# A nanobody against a Bradyrhizobium thioesterase domain protein

The target was a thioesterase domain-containing protein from an unclassified Bradyrhizobium.

Target sequence: MARQIRRSSLEGAGNKKHPDPSSQGWMIRPGKISTLVGPFWERRVGGNVQIGIVCDPRHDNGKGKMHGGLLMTLADMGMGAVIRSTGDDVQCVTVQLDVAFLQAVDIGDFVTTECHIQHRTSGTIFVSGTLKTGEKAVASAQGVFKSLANVGLAWQGG

Starting nanobody, numbered sequentially along the chain: QVQLVETGGGLVQPGGSLKLSCAASGSVSSIESMGWYRQAPGKQRELVATMMGDGTIYSEDSVKGRFTISRDNAKNTVYLQMNSLKPEDTAVYYCNALKTSRYVEQYWGQGTQVTVSS

This is the structural model for those sequences.
């Protein structure tokens, strides 16, 4: 049975409350990685694309905190989403991703991306990003992506 | 590009059952998920259940075990079987389809009213 998103079940016993992403304008993002460790969520704010994920017990790094590798996955998805939002049929692949892990993420936290293209050549795209839960910055990232132009009509990379 | 038509809503007593249907037409081969949201009076629209192309299901915990989402790929149709209905399930139920291009693109049906009351 698939794991379910609970609208109110993320409310902890302590002071921390987390709103249900679907009630806050977020839409489930389709995709195979989303079915494996997701759901991942997508929202547009001021024309910029954000990606989010609720930290659940599957994401535990063995110490009650979100696995750093999943934060890297979230960063990569957020950067890719911003790149693809710049045009129809934009394709790219990750070449390099650097992540600084700033603060831990607790079970129940909703972590979101804010990513920006810093520079773009005909073949290379440089992106920066911040991952946050509420006001808390949890990671800082930089990425280099290769544009897959020039293979246009025939290429189906998926 | 994608049109969604819901059927199956209505009035039912608590404990009753309904089955909602949503048929998709148009550019259906690009749909990556189909599912159901609901909006009760004075509340925000919320996810009820959705099914991805690989069969993975996400559903709200409050309906888990009571509602079942299924599909008929030959008809491009998704169903929501709703059992053990409660007054708090009263809402307009919307079919939703998603595809991803530049963004997650969403398509909505017109909605079908489900009312659970004696």
């Amino acid at each position: 049975m698939a794991r379910q998103i609970r609208r109110s079940s993320l409310e902890g016993a302590g002071n921390k409350k987390h709103p249900d992403p679907s009630s806050q304008g977020w839409m489930i993002r389709p995709g195979k990685i989303s079915t494996l460790v997701g759901p991942f969520w997508e929202r547009r704010v001021g024309g910029n694309v954000q990606i989010g994920i609720v930290c659940d017990p599957r994401h535990d790094n063995g110490k009650g905190k979100m696995h750093g590798g999943l934060l890297m996955t979230l960063a990569d998805m957020g950067m890719g989403a911003v790149i693809r939002s710049t045009g129809d049929d934009v394709q790219c692949v990750t070449v390099q991703l650097d992540v600084a892990f700033l603060q831990a993420v607790d079970i129940g936290d909703f972590v979101t991306t804010e990513c920006h293209i810093q520079h773009r050549t005909s073949g290379t795209i440089f992106v920066s990003g911040t991952l946050k839960t509420g006001e808390k910055a949890v990671a800082s990232a930089q990425g280099v992506f290769k544009s897959l132009a020039n293979v246009g009509l025939a290429w189906q990379g998926g | 590009q994608v049109q969604l038509v819901e059927t199956g809503g209505g009035l039912v007593q608590p404990g009753g059952s309904l089955k909602l249907s949503c048929a998709a037409s148009g550019s259906v081969s690009s749909i990556e998920s189909m599912g159901w949201y609901r909006q009760a009076p004075g509340k925000q629209r919320e996810l009820v259940a959705t099914m991805m192309g690989d069969g993975t299901i996400y559903s709200e915990d409050s309906v888990k075990g009571r509602f079942t989402i299924s599909r008929d790929n030959a008809k491009n149709t998704v169903y929501l079987q709703m059992n053990s209905l409660k007054p708090e399930d009263t809402a307009v139920y919307y079919c939703n389809a998603l595809k991803t291009s530049r963004y997650v693109e969403q398509y909505w049906g017109q909605g079908t009213q489900v009312t659970v009351s004696s």

All structures and outcomes here were computed, so each verdict is a prediction rather than a measurement.

## Side chains of CDR3 and CDR2

The first candidate, Tyr103Phe in the nanobody's CDR3, left predicted binding about the same. Both rings lay against target Arg44, Val49 and Ser85, which suggests that the tyrosine hydroxyl added little. The starting sequence remained the baseline, the best design so far and the parent of the next candidate.

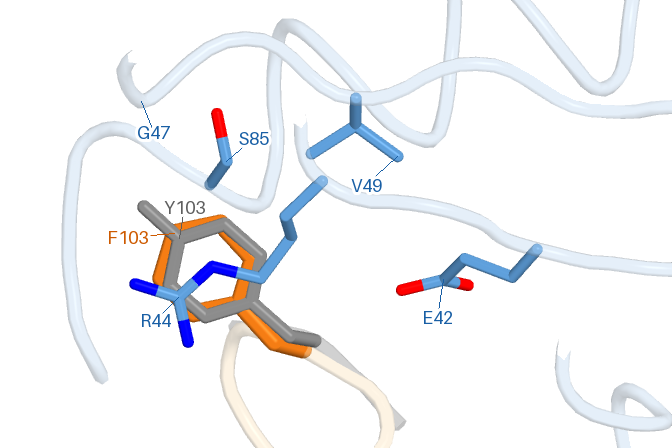
Tyr103Phe near target Arg44, Val49 and Ser85, with the old side chain in gray, the new one in orange and target residues in blue. Throughout, dashed lines are the polar contacts of just the one model drawn; the description keeps to bonds found in a majority of the models.

Thr50Arg, in CDR2, lowered predicted affinity and was discarded. The threonine had only grazed target Ile28, and with arginine the nanobody could not be placed reliably on the target. A long, charged side chain was probably a poor fit beside that hydrophobic residue.

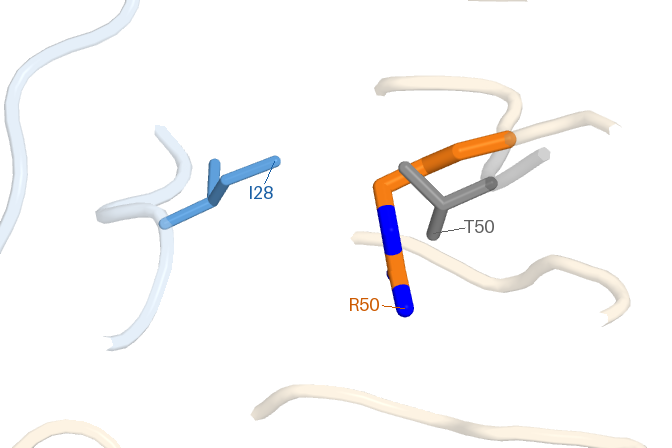
Thr50Arg beside target Ile28.

With Tyr58Phe, also in CDR2, predicted binding was stronger. The tyrosine had rested against target Ile28 and Pro39 and formed a hydrogen bond to the backbone of Ser34. Phenylalanine gave up that bond, kept both nonpolar contacts and added one with target Gly38 as the nanobody shifted position.

A hydrogen bond at an interface has to repay the cost of taking its partners out of water, so losing one is not always harmful. Here, removing the hydroxyl may have let the ring settle more comfortably on a nonpolar surface. This candidate became the baseline.

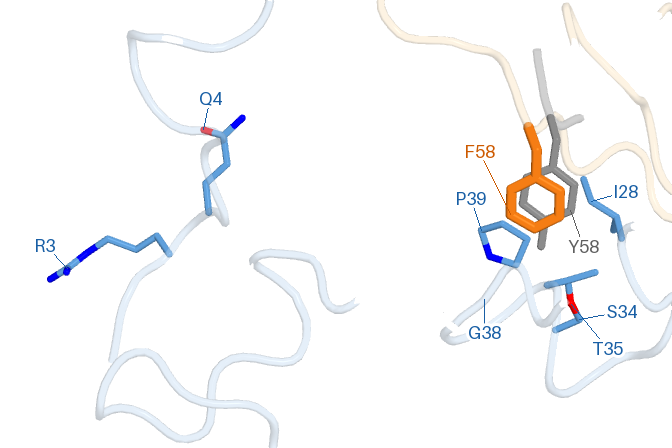
Tyr58Phe among target Ile28, Ser34, Gly38 and Pro39.

Ser101Gly, in CDR3, made no appreciable difference to predicted affinity. The serine had been at the fringe of target Arg84 and Trp155, while the glycine had no consistent partner. Although the binding orientation moved, the side chain seemed dispensable, and the substitution was not kept.

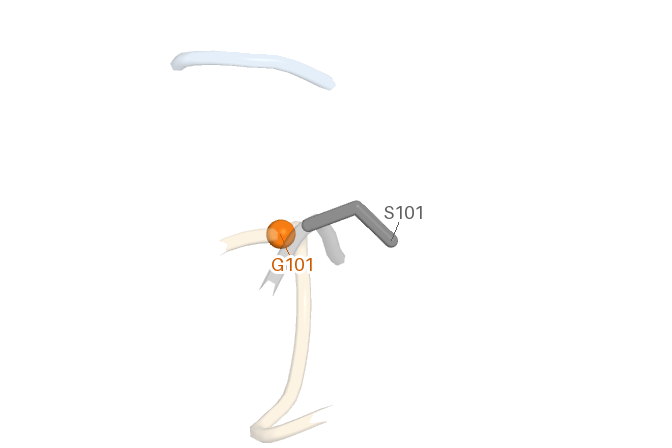
Ser101Gly, with no target residue near enough to be drawn.

The CDR2 substitution Met52Phe weakened predicted binding. Methionine had touched target Ile28, Pro30 and Thr35, but the variant gave no dependable model of the complex. One possibility is that a rigid ring could not fit these particular surroundings as the flexible methionine had. The baseline kept Met52.

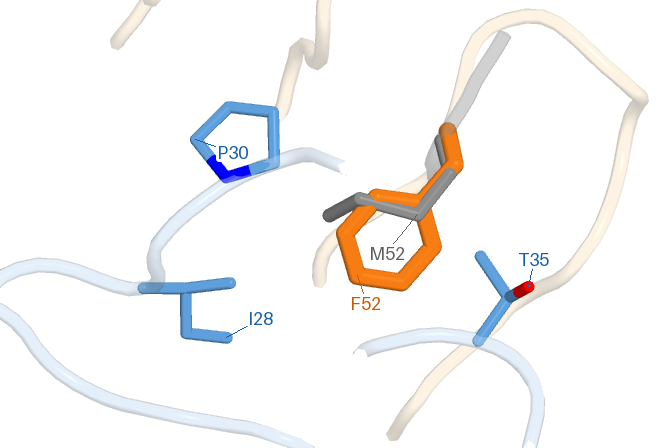
Met52Phe, overlaid on the earlier design's pose, with target Ile28, Pro30 and Thr35.

## CDR3 beside target Ser85 and Asp88

Predicted affinity fell with Arg102His. In the baseline, this CDR3 arginine donated a hydrogen bond to the backbone of target Ser85 and lay along Ser85, Gly87 and Asp88, where a helix gave way to a loop. Exposed backbone carbonyls and a nearby aspartate make a natural home for a positive charge. Histidine is shorter and mostly neutral, which may explain the loss, though its own contacts were too uncertain to read. It was not carried forward.

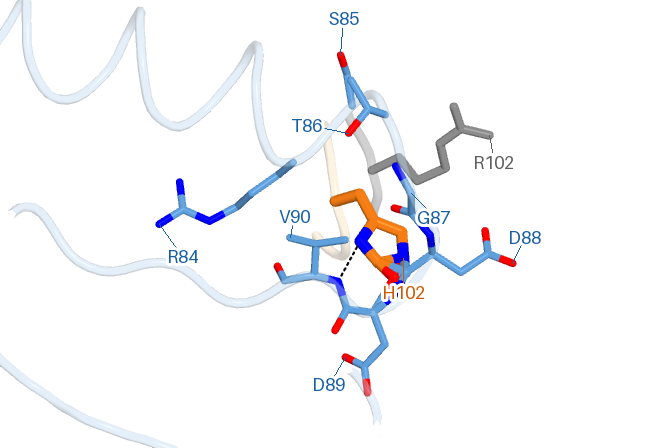
Arg102His beside the target stretch from Arg84 to Val90.

Tyr103Phe was tried again, now on the Phe58 baseline, and predicted binding was essentially unchanged. Here the tyrosine contacted target Arg44, whereas phenylalanine also reached Val49 and Ser85. The wider contact brought no clear benefit, so Tyr103 stayed.

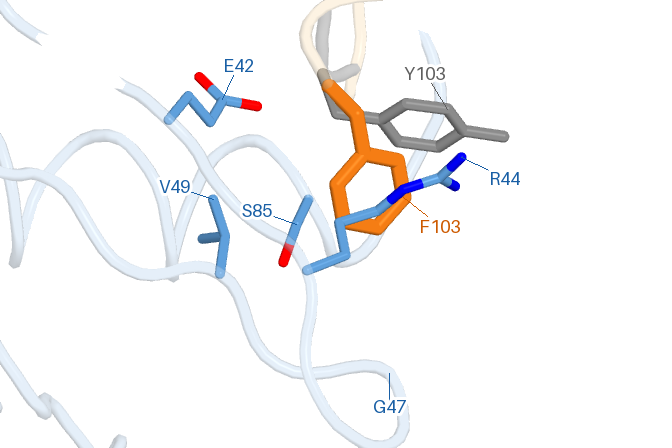
Tyr103Phe with target Glu42, Arg44, Val49 and Ser85.

Arg102Glu made predicted binding far weaker and was rejected. No trustworthy arrangement of the two proteins emerged. Glutamate cannot donate the hydrogen bond that arginine had made to target Ser85, and its negative charge would probably be repelled by target Asp88.

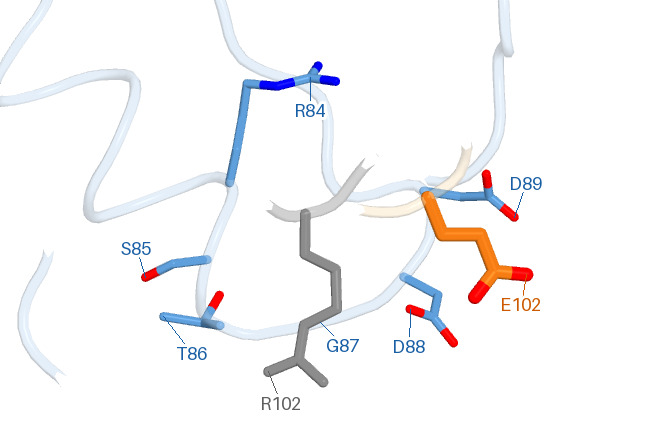
Arg102Glu, superimposed on the earlier design's pose, with target residues Arg84 through Asp89.

Arg102Asn gave lower predicted affinity, so arginine was again retained. The variant's position on the target was uncertain. Asparagine can donate hydrogen bonds, but it lacks the length and charge that arginine had brought to target Ser85, Gly87 and Asp88. Polarity alone was apparently not enough.

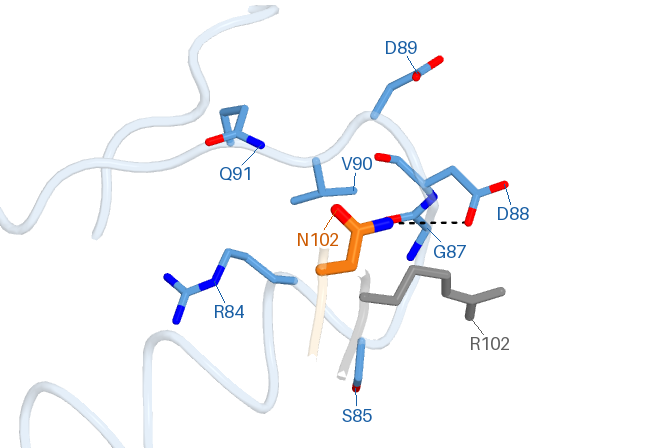
Arg102Asn near target Arg84, Ser85, Gly87 and Asp88.

The double substitution Ser33Met/Arg102Thr sharply lowered predicted affinity and was dropped. Ser33, in CDR1, had only brushed target Pro30, while Arg102 had held the backbone of target Ser85. Neither replacement could be located with confidence. Losing the arginine probably hurt, and methionine may have crowded Pro30, but their shares could not be separated.

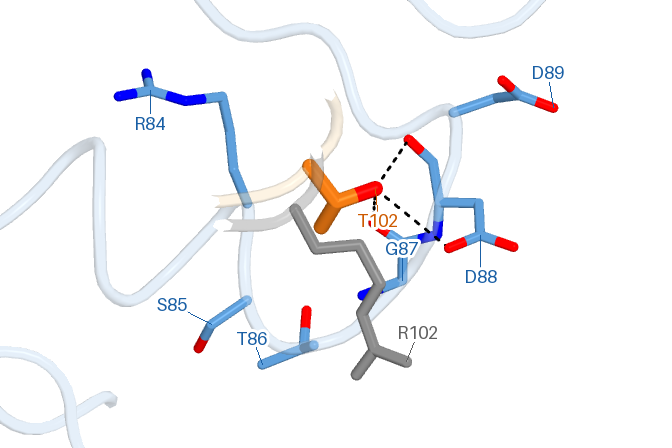
Arg102Thr, one substitution of the pair, beside target residues Arg84 through Asp89.

For Arg102Ser/Tyr103Arg, predicted binding was weaker. The pair effectively moved the arginine along by one position, removing both the side chain that had bonded to target Ser85 and the ring that had leaned on target Arg44. The new Arg103 might also have been repelled by Arg44, but the complex was too poorly defined to tell. The baseline did not change.

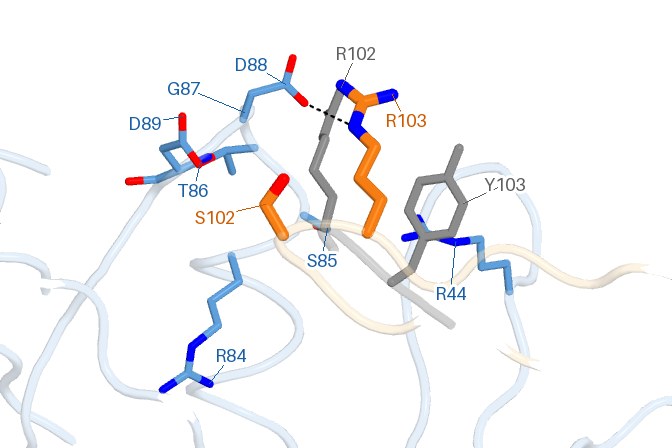
Arg102Ser/Tyr103Arg with target Arg44 and the stretch from Arg84 to Asp89.

## Around target Ile28 and Pro30

Leu98His, in CDR3, reduced predicted affinity and was set aside. Leucine had sat against target Ile28 and Pro30, and the histidine variant found no convincing binding mode. A polar ring was plausibly a poor partner for this hydrophobic patch.

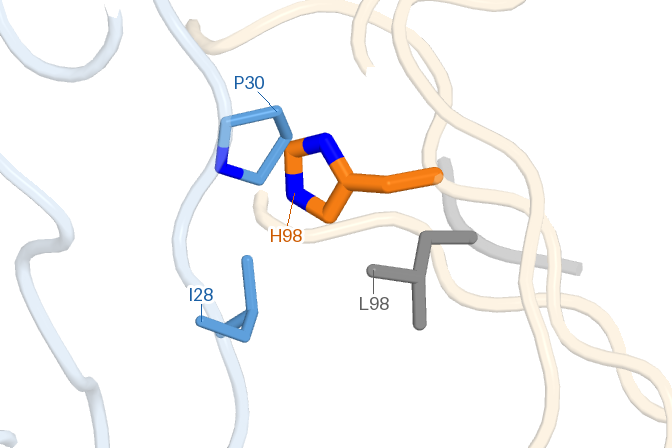
Leu98His facing target Ile28 and Pro30.

Ser33Ala, in CDR1, made predicted binding much stronger. The contacts did not explain so large a gain: serine had made only glancing contact with target Pro30, and alanine made no persistent contact with the target. Removing a poorly satisfied hydroxyl or steadying the loop are possible reasons. The new baseline carried Ala33 and Phe58.

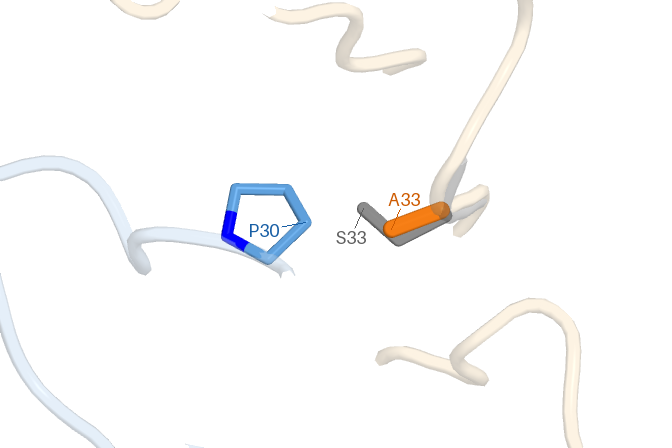
Ser33Ala near target Pro30.

Met52Phe/Leu98Ala raised predicted affinity, and both substitutions joined the baseline. Phe52 kept the methionine's contacts with target Ile28, Pro30 and Thr35 and added Ser34. The smaller Ala98 still touched Pro30 but no longer reached Ile28. Elsewhere, nanobody Asp54 came against target Thr35 and formed a hydrogen bond with it, while Phe58 exchanged target Gly38 for Trp41.

Met52Phe alone had weakened predicted binding, so context seemed to matter. Positions 52 and 98 faced the same patch, and trimming the leucine may have made room for the ring. However, Ala33 had also arrived since that attempt, and Leu98Ala was never tried alone, so neither substitution could be given the credit.

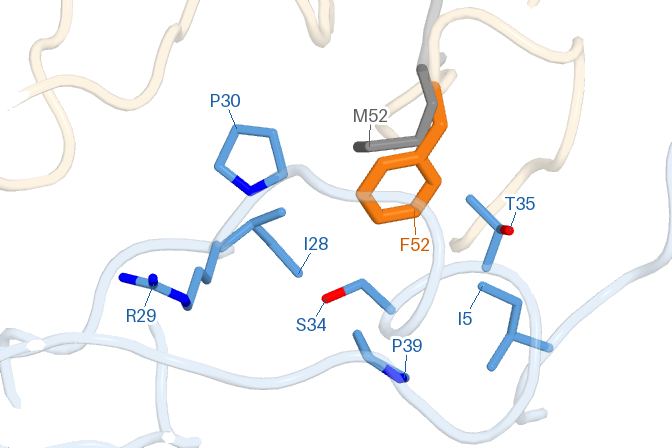
Met52Phe, one substitution of the pair, among target Ile28, Pro30, Ser34 and Thr35.

## Loop positions near target Arg84 and Thr35

On this baseline, Ser101Gly once more left predicted affinity about level, and it was not adopted. Serine and glycine each made marginal contact with target Arg84. Nanobody Arg102 no longer lay against target Asp88, nor Val104 against target Met27, but these losses carried no evident cost.

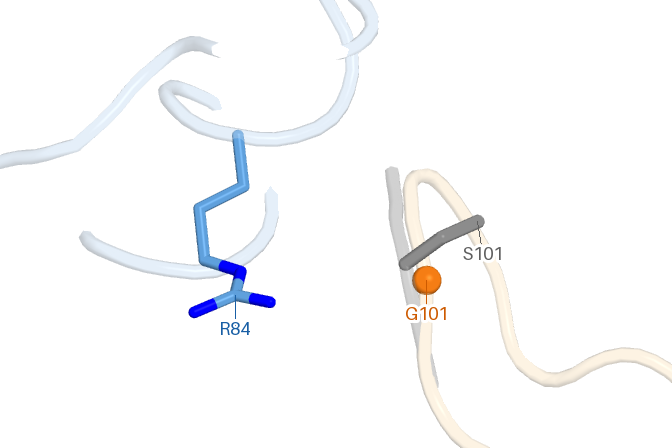
Ser101Gly near target Arg84.

With Gly55Leu, in CDR2, predicted binding was far weaker. Glycine had scarcely reached target Ala2. Leucine settled against target Thr35, while nanobody Asp54 and Thr56 both lost contact with that residue, including the hydrogen bond from Asp54. The bulky side chain appeared to displace its neighbors, and it may also have strained a turn that suited glycine. Gly55 was kept.

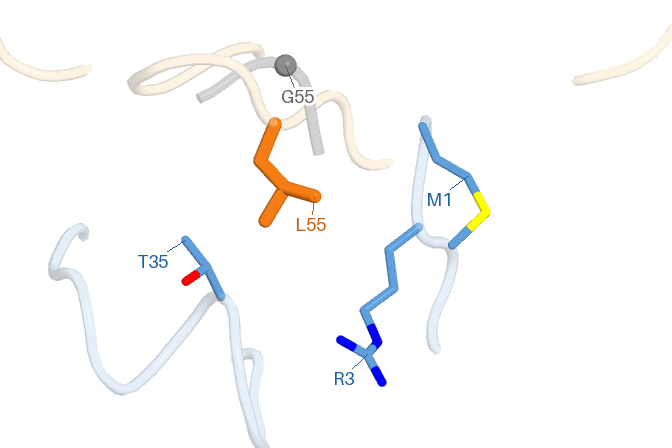
Gly55Leu with target Met1, Arg3 and Thr35.

## The whole interface

The best design overall was Ser33Ala/Met52Phe/Tyr58Phe/Leu98Ala. Its predicted binding was far stronger than that of the starting nanobody, although confidence in the modelled interface was only moderate.

Final sequence: QVQLVETGGGLVQPGGSLKLSCAASGSVSSIEAMGWYRQAPGKQRELVATMFGDGTIFSEDSVKGRFTISRDNAKNTVYLQMNSLKPEDTAVYYCNAAKTSRYVEQYWGQGTQVTVSS

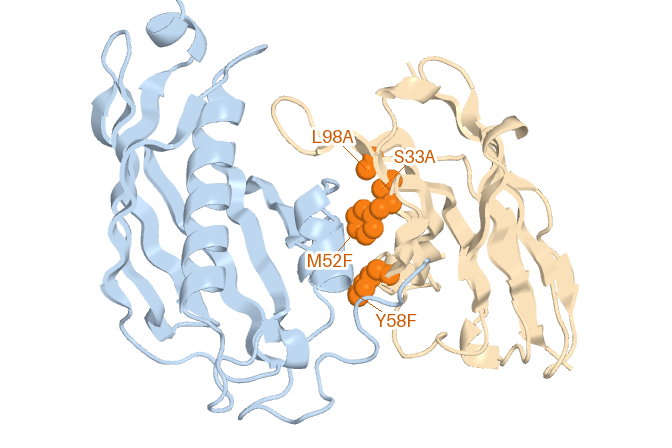
The final complex, with the target in pale blue, the nanobody in pale orange and the side chains that differ from the start as orange spheres.

## What this target wants from a binder

The predictions favored nonpolar side chains of well-matched size over target Ile28, Pro30 and Pro39. In the best design, that meant phenylalanine rather than tyrosine at nanobody position 58, and Phe52 together with Ala98. The largest gain from a single substitution came from alanine at position 33, for reasons the contacts did not reveal.

In CDR3, they favored arginine at position 102, which in the final model bonded to the backbone of target Ser85 and formed a salt bridge with Asp88. Every candidate that replaced it had lower predicted affinity. Position 103 accepted tyrosine or phenylalanine, and position 101 serine or glycine. In CDR2, glycine at 55 seemed to leave Asp54 and Thr56 free to engage target Thr35. Hydrogen bonds involving the backbone also joined nanobody Leu47, Ile57 and Val104 to target Ser22, Ile5 and Glu42, respectively, though no substitution tested them.

The predictions argued against arginine at 50 or histidine at 98 beside the hydrophobic patch, a negative charge at 102, a bulky leucine at 55, and phenylalanine at 52 while Ser33 and Leu98 were still in place.